# Reading a minibinder interface on an oomycete trafficking subunit

The starting design is a 65-residue minibinder that lays its third helix and the preceding loop against a largely hydrophobic face of the target, a trafficking protein particle complex subunit from Oomycota. All structures and binding outcomes here are computed, not measured.

Target sequence: MIYNLYIFNRAGACLLYEEWNRSSDAMTLSDAEEEKRLMFGLIFSLKEFLRKMAPTASTTSSQSLKTFKTDTYTCHHLETASGLRFILTSDNNTGDLQDVLQHLYGNLYVELVTKNPVHDAKSTKPIKCKLFRHSVRQYMESLPCFR

Starting design: MKFKSAEELEKAIEAALKDPEVMRKLWEYLGIDPGGLFKSPKGMELLRQILKQYKDPVIEFLLNN

In silico complex, binder last:
């Protein structure tokens, strides 16, 4: 079961938030602004944590954070070359969603948002493109693991 | 804080997993930006999940530091 989608820019502004299903640890309706803050904080702190645990004198350029599993849910993370972050949350039984994240970025975001002639790549505002939002929902609902 | 053995570190980690105040002190000692997660109980639980999953790397880091 897939729960939520987050898209953040490099600065941490949330460009898209979707909640399709609730995790098993959700006791009440989620506060969307608190969920965005917690997710960005988690990914930021995880990246810093993993960088700290690796030798800093290494010529290794960066560490790729792809998945993080809690007791109750799994975060699936994609960072693009431009610093966008795509995050899906799921139950711990869904398996790998990296191909799904790549599709959301390469096939939907790039084609419908980035290639739009009126797109402002530096915008911190939420994505308003109705075709993009509809295509994301339609694609996600087509997945066997969505439910 | 200086540790002399893996046993002392393991005890310190287990204490941090059980007590949010010890968790906060550990994260401050490690010098890792908590990303604003100290501000709420849900945020502190996320930091505890990170430590729980990466306990052995933390012990190894502290032994070599």
């Amino acid at each position: 079961m897939i729960y939520n989608l987050y898209i953040f820019n490099r600065a941490g502004a949330c460009l898209l938030y979707e909640e399709w299903n609730r995790s098993s640890d959700a006791m009440t309706l989620s506060d969307a602004e608190e969920e965005k803050r917690l997710m960005f904080g988690l990914i930021f702190s995880l990246k810093e944590f993993l960088r700290k645990m690796a030798p800093t004198a290494s010529t290794t350029s960066s560490q790729s954070l792809k998945t993080f599993k809690t007791d109750t849910y799994t975060c699936h993370h994609l960072e693009t070359a431009s610093g966008l972050r795509f995050i899906l949350t799921s139950d711990n039984n869904t398996g790998d969603l990296q191909d799904v994240l790549q599709h959301l970025y390469g096939n939907l975001y790039v084609e419908l948002v980035t290639k739009n002639p009126v797109h402002d790549a530096k915008s911190t505002k939420p994505i308003k493109c109705k075709l993009f939002r509809h295509s994301v929902r339609q694609y996600m609902e087509s997945l066997p693991c969505f439910r | 804080m200086k540790f002399k053995s893996a046993e002392e570190l393991e005890k310190a980690i287990e204490a941090a997993l059980k007590d949010p105040e010890v968790m906060r002190k550990l994260w401050e000692y490690l010098g890792i930006d908590p990303g604003g997660l100290f501000k709420s109980p849900k945020g502190m639980e996320l930091l505890r999940q990170i430590l729980k999953q990466y306990k052995d790397p933390v012990i190894e880091f502290l032994l070599n530091n």

Binder Ile50 sits among target Leu42, Leu46, Phe49 and Phe68. Binder Trp27, Ile32, Tyr54 and Val58 also meet target Phe49. Nearby, binder Lys42 and Lys52 form salt bridges with target Glu35 and Asp71, respectively.

Each variant puts substitutions into the current lead, initially this design. Unless the variant takes over, all are discarded.

## Helix 2, the loop and their neighbours

Q: Does the L30T, I50L, K52Y variant retain, exceed or fall short of the current lead's predicted binding?

A: It falls far short, with no dependable bound structure. Binder Leu30 originally makes a backbone hydrogen bond to target Lys52. Tyrosine cannot reproduce the salt bridge to target Asp71, and leucine branches differently from binder Ile50, so several causes are plausible.

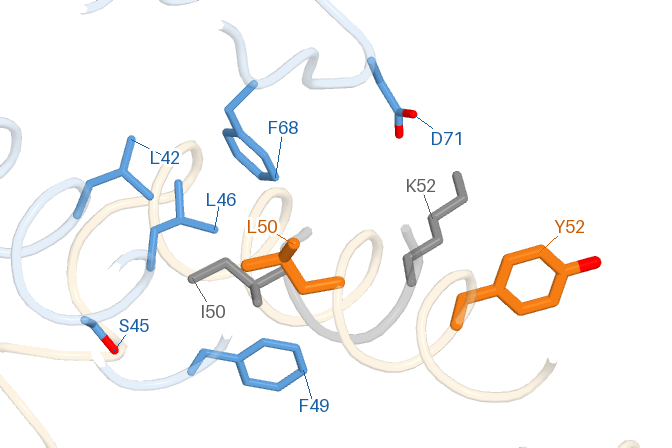
I50L and K52Y overlaid on the earlier pose near target Leu42, Phe49 and Asp71, with old side chains gray, new ones orange and target residues blue. The close-ups each come from a single predicted structure, whose polar contacts are dashed; only those that persist from model to model count as bonds in the text.

Q: Are I32L, D33V, S40D and V58A harmful or helpful to the complex?

A: Very harmful in the prediction, which cannot place the binder reliably. Binder Ile32 and Val58 both touch target Phe49, so reshaping one and shortening the other may loosen that packing.

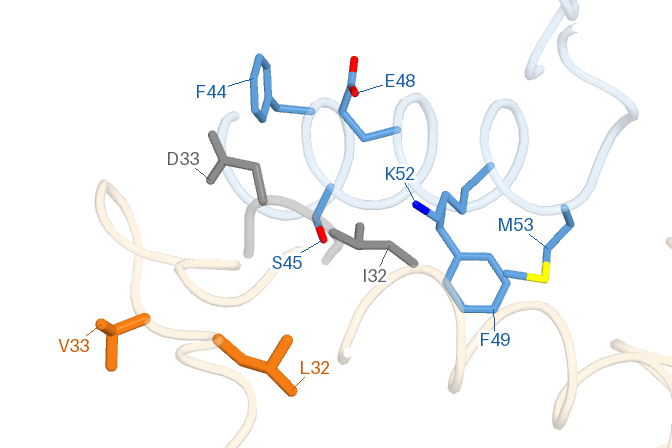
I32L and D33V overlaid on the earlier pose beside target Phe44, Ser45, Phe49 and Lys52.

Q: How does the L30D, S40K, R48N variant stack up against the current lead?

A: Far behind on predicted binding, without a credible pose. Binder Ser40 and Arg48 only graze the target. Replacing binder Leu30 with a charge might disturb helix 2, though the contacts do not settle this.

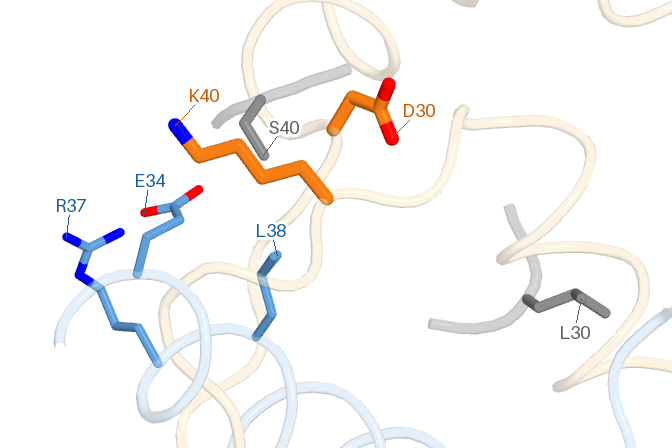
L30D and S40K overlaid on the earlier pose, with target Glu34, Arg37 and Leu38.

Q: Can L30I with P57I be regarded as beneficial for engaging the target?

A: No, the pair is predicted to be detrimental. Both isoleucines reach target Phe49, but backbone hydrogen bonds to target Lys52 and Ser45 vanish, and binder Tyr54 leaves target Phe68. These losses may outweigh the new contacts.

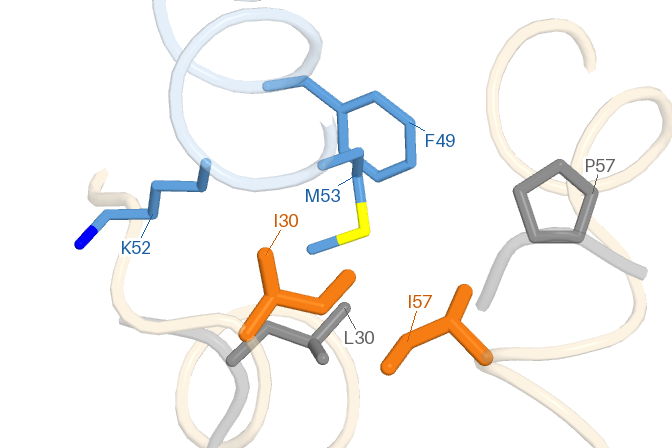
L30I and P57I beside target Phe49, Lys52 and Met53.

## Helix 3 across the target's helix and strand

Q: In short, what is the expected effect of R48A, Q53R, V58I and F61Y?

A: Binding is expected to diminish sharply, and the pose becomes uncertain. Binder Gln53 rests on target Phe68, Val58 on target Phe49, and Phe61 on target Lys52 and Met53. All three grow, which may crowd the interface.

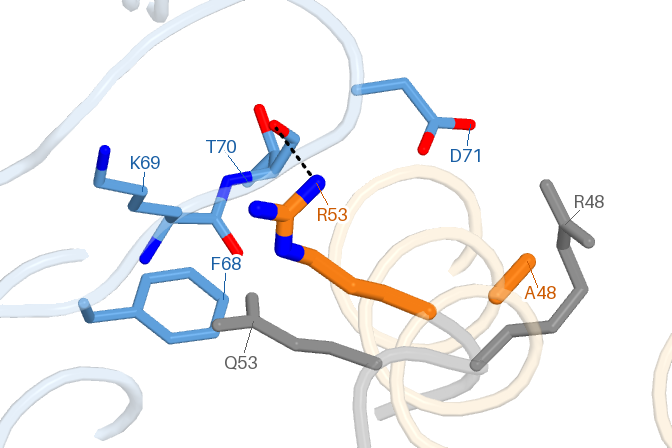
Q53R and R48A near target Phe68, Thr70 and Asp71.

Q: Do L30D, G35N and I50L make the binder stick better?

A: No, predicted binding is much worse, with no trustworthy arrangement. Binder Gly35 skims target Gly41, Phe44 and Ser45, perhaps leaving little room for asparagine. L30D and I50L are also suspects, but neither is tested alone.

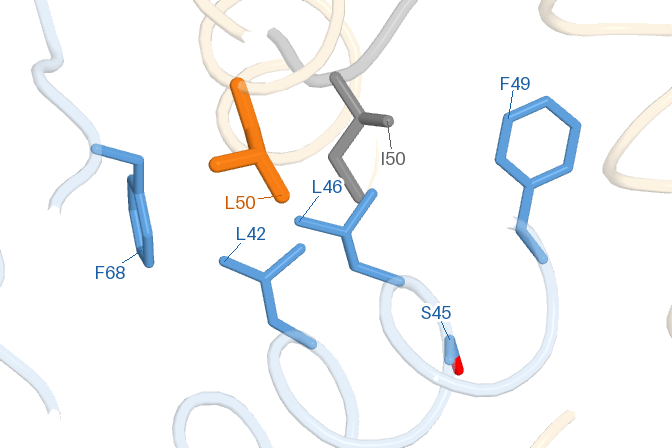
I50L among target Leu42, Leu46, Phe49 and Phe68.

Q: Does the G35A, L37F, S40I, Y54R variant match, exceed or fall short of the current lead?

A: Its predicted binding falls far short, and docking is unresolved. Binder Leu37 lies against target Leu38 and Gly41, where a ring may not fit. Arginine also brings charge to binder Tyr54's hydrophobic site on target Phe49, Leu50 and Phe68.

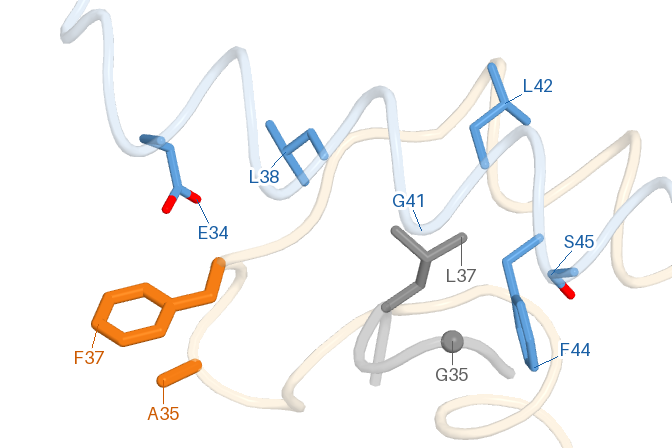
L37F and G35A overlaid on the earlier pose along target Leu38, Gly41 and Ser45.

Q: Are K42R and Q49N helpful or harmful?

A: Harmful, according to the prediction. Binder Arg42 preserves the salt bridge to target Glu35. The shorter binder Asn49 keeps a hydrogen bond to the backbone of target Asp71 but loses the one to its side chain, suggesting that reach matters.

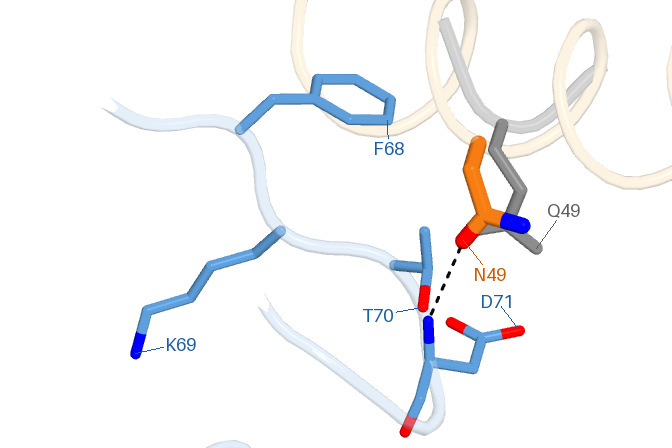
Q49N beside target Phe68, Thr70 and Asp71.

Q: Where does the L46Y, Q53V variant stand against the current lead?

A: Ahead in predicted binding, so it becomes the current lead. Binder Tyr46 keeps target Leu38 and Leu42 and adds Met39, while binder Val53 stays on target Phe68. Binder Lys42 gains target Met27 and Leu29. Binder Asp33 loses its contacts, and binder Gln49 now hydrogen-bonds to target Tyr73 instead of Asp71. Broader hydrophobic coverage may explain the gain, though neither substitution is isolated.

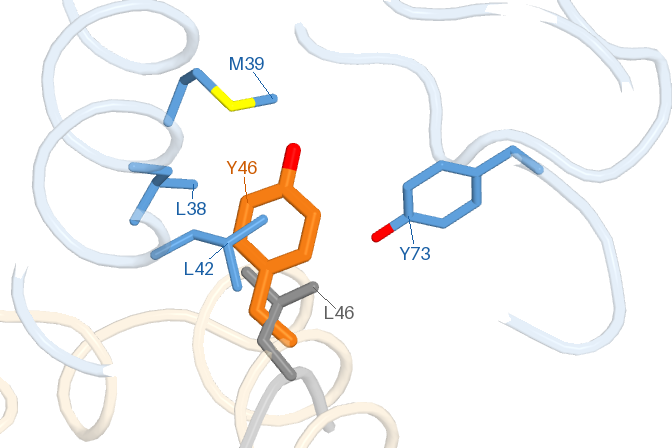
L46Y with target Leu38, Met39, Leu42 and Tyr73.

## The edges and centre of the interface

Q: Do P34L, L37I, Q49K and I50L benefit engagement of the target?

A: No, they are computed to be strongly detrimental, leaving no reliable pose. Lysine may not reproduce binder Gln49's fit against target Tyr73, and the rebranched binder residues 37 and 50 may sit poorly on the target helix.

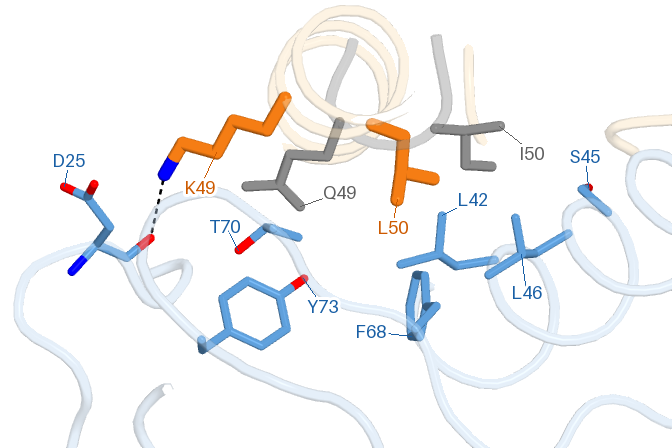
I50L and Q49K near target Leu42, Leu46, Phe68 and Tyr73.

Q: What should we expect from L30F, E45L, Q49N and P57L?

A: Much weaker predicted binding, with the binder's position in doubt. Binder Leu30 and Pro57 make only glancing contact, whereas binder Glu45 meets target Met27. Shortening binder Gln49 may cost its bond to target Tyr73, but blame cannot be assigned.

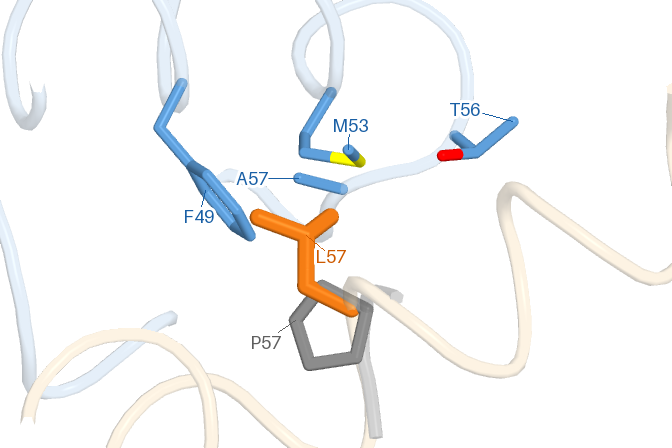
P57L overlaid on the earlier pose near target Phe49, Met53 and Thr56.

Q: Do L9A, V22A and L30I improve the binder's hold?

A: Yes, predicted binding improves, and all three enter the current lead. Binder positions 9 and 22 have no consistent target contact, and binder Ile30, like leucine, only brushes target Phe49, Lys52 and Met53. Binder Pro57 settles onto target Met53. The contacts explain little; a subtle shift in the fold is possible.

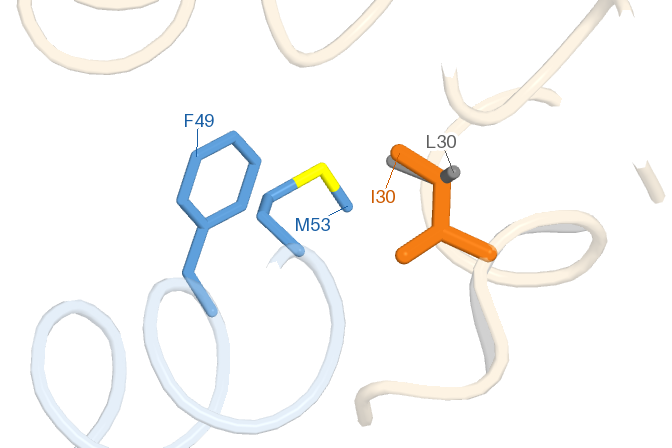
L30I next to target Phe49 and Met53.

Q: Does the K42I, I50F, Y54R variant retain, exceed or fall short of the current lead's binding?

A: It is predicted to fall far short, with no convincing complex. Binder Lys42 pairs with target Glu35 and hydrogen-bonds to the backbone of target Met27; isoleucine's side chain can do neither. Added bulk at binder position 50 and charge at 54 may also upset the hydrophobic centre.

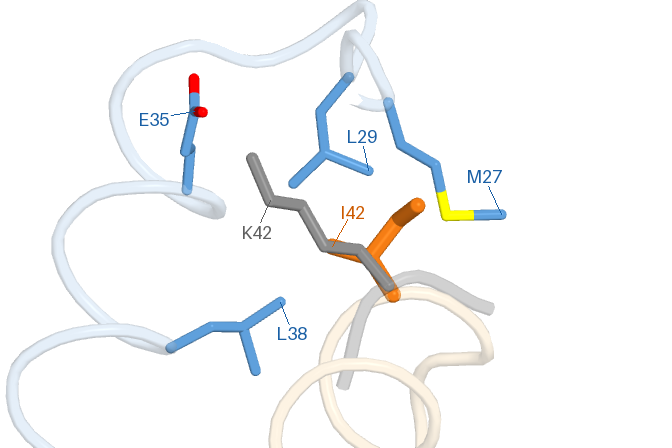
K42I among target Met27, Leu29, Glu35 and Leu38.

Q: Do L17M, P41E, K52V and P57I harm or help the complex?

A: They help in the prediction, making this the current lead. Binder Glu41 and Ile57 keep the prolines' contacts with target Met27 and Met53, respectively, and binder Phe61 gains target Lys52. Binder positions 17 and 52 make no lasting contact. Removing prolines may steady helix 3, but P57I also appeared in a weaker variant, so context probably matters.

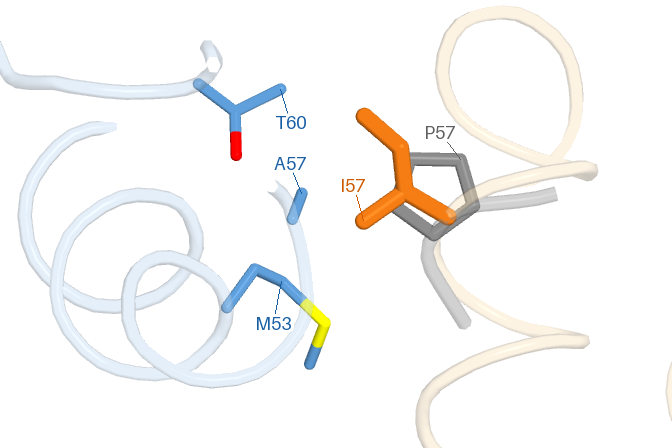
P57I beside target Met53, Ala57 and Thr60.

## Helix 3 and the target's loops

Q: How does the E41T, Q49A, Y54R, I57A variant compare with the current lead?

A: It trails far behind in predicted binding and lacks a settled pose. Alanine removes binder Gln49's ability to bond with target Tyr73 and trims the side chain facing target Met53. Arginine again replaces the ring that meets target Phe49, Leu50 and Phe68.

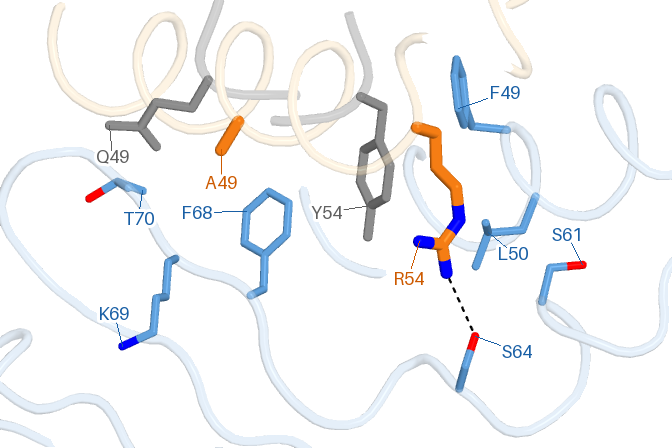
Y54R and Q49A near target Phe49, Leu50, Phe68 and Thr70.

Q: Can L37I, Y46A, Q49K and V53K be considered beneficial?

A: No, they are predicted to be highly detrimental, and no pose is dependable. Alanine cannot span target Leu38, Met39 and Leu42 as binder Tyr46 does. Both new lysines also replace neutral residues beside target Phe68 and Thr70, where charge may be unwelcome.

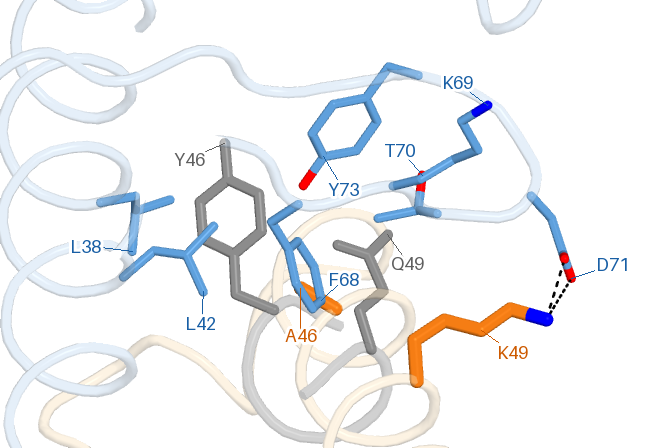
Q49K and Y46A with target Leu38, Leu42, Phe68 and Tyr73.

Q: What effect are S40N, E41Q, K42R and Y46L expected to have?

A: They are expected to diminish binding greatly. Binder Asn40 remains marginal, binder Gln41 loses target Met27, and binder Leu46 loses target Met39. Binder Arg42 keeps the salt bridge but gives up target Met27 and Leu29. Together, this suggests that the grip on that target loop matters.

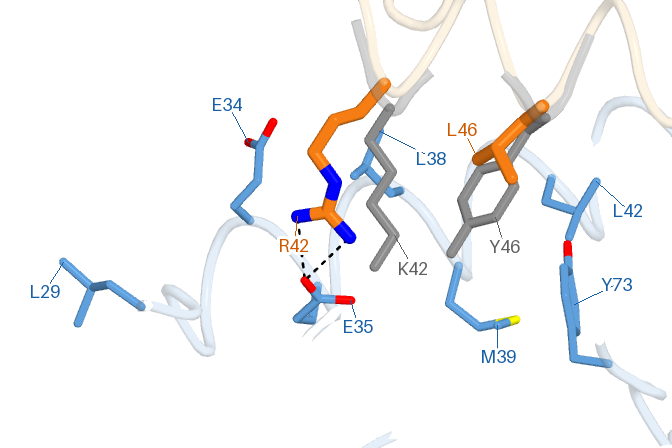
K42R and Y46L near target Leu29, Glu35, Leu38 and Met39.

Q: Do Y46L, Q49I and I50R make the binder hold more tightly?

A: No, modelled binding is far worse, and placement is unreliable. Arginine would bury a charge among target Leu42, Leu46, Phe49 and Phe68, which is usually costly. Isoleucine's side chain also cannot hydrogen-bond to target Tyr73.

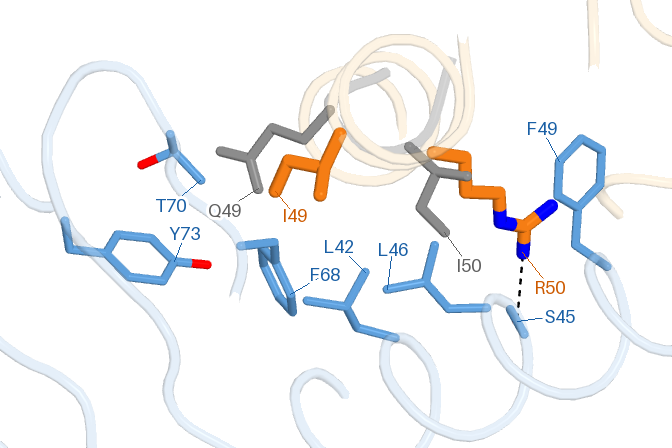
Q49I and I50R among target Leu42, Leu46, Phe49, Phe68 and Tyr73.

Q: Does the W27Y, E41A, Y46K, V53K variant keep, exceed or fall short of the current lead's predicted binding?

A: It falls well short, with no credible bound structure. Smaller residues may weaken binder position 27 against target Phe49 and position 41 against target Met27. The lysines introduce charge beside hydrophobic target Leu42 and Phe68.

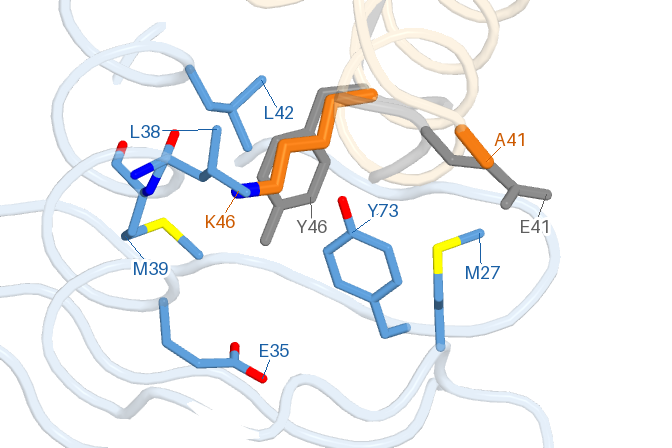
Y46K and E41A overlaid on the earlier pose near target Met27, Leu38, Met39 and Leu42.

## What this target wants from a binder

The best design carries L9A, L17M, V22A, L30I, P41E, L46Y, K52V, Q53V and P57I. Its predicted binding is far better than the start's, and its interface is modelled with confidence.

Final design: MKFKSAEEAEKAIEAAMKDPEAMRKLWEYIGIDPGGLFKSEKGMEYLRQILVVYKDIVIEFLLNN

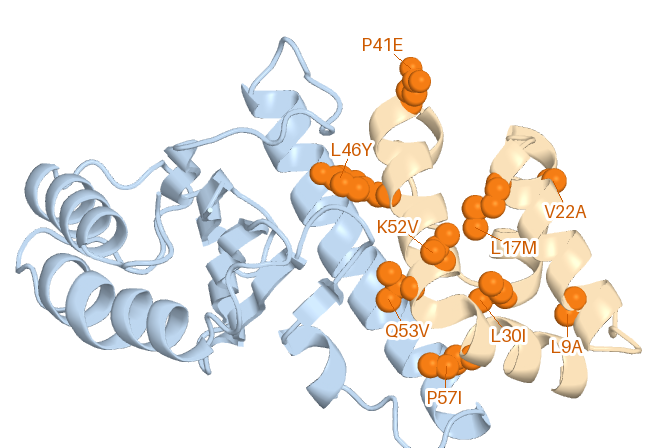
The final complex, with the target pale blue, the binder pale orange and side chains that differ from the start as orange spheres.

The predictions favor a continuous hydrophobic face. Binder Ile50 and Tyr54 bridge target Phe49 and Phe68, with binder Trp27, Ile32 and Val58 also surrounding that phenylalanine at position 49. Binder Tyr46 covers target Leu38, Met39 and Leu42, next to binder Leu37. Compact binder Val53 suits target Phe68 and Thr70, while binder Ile30, Ile57 and Phe61 cover target Met53.

At the edges, they favor polar side chains that also make close packing contacts: binder Lys42 for target Glu35 and the Met27 loop, binder Glu41 beside that loop, and binder Gln49 for target Tyr73.

They disfavor charge at binder positions 46, 50, 53 and 54, shrinking Tyr46, and replacing Lys42, Gln49 or Ile50, even with close relatives. Because every variant combines substitutions, these preferences remain inferences from groups of changes.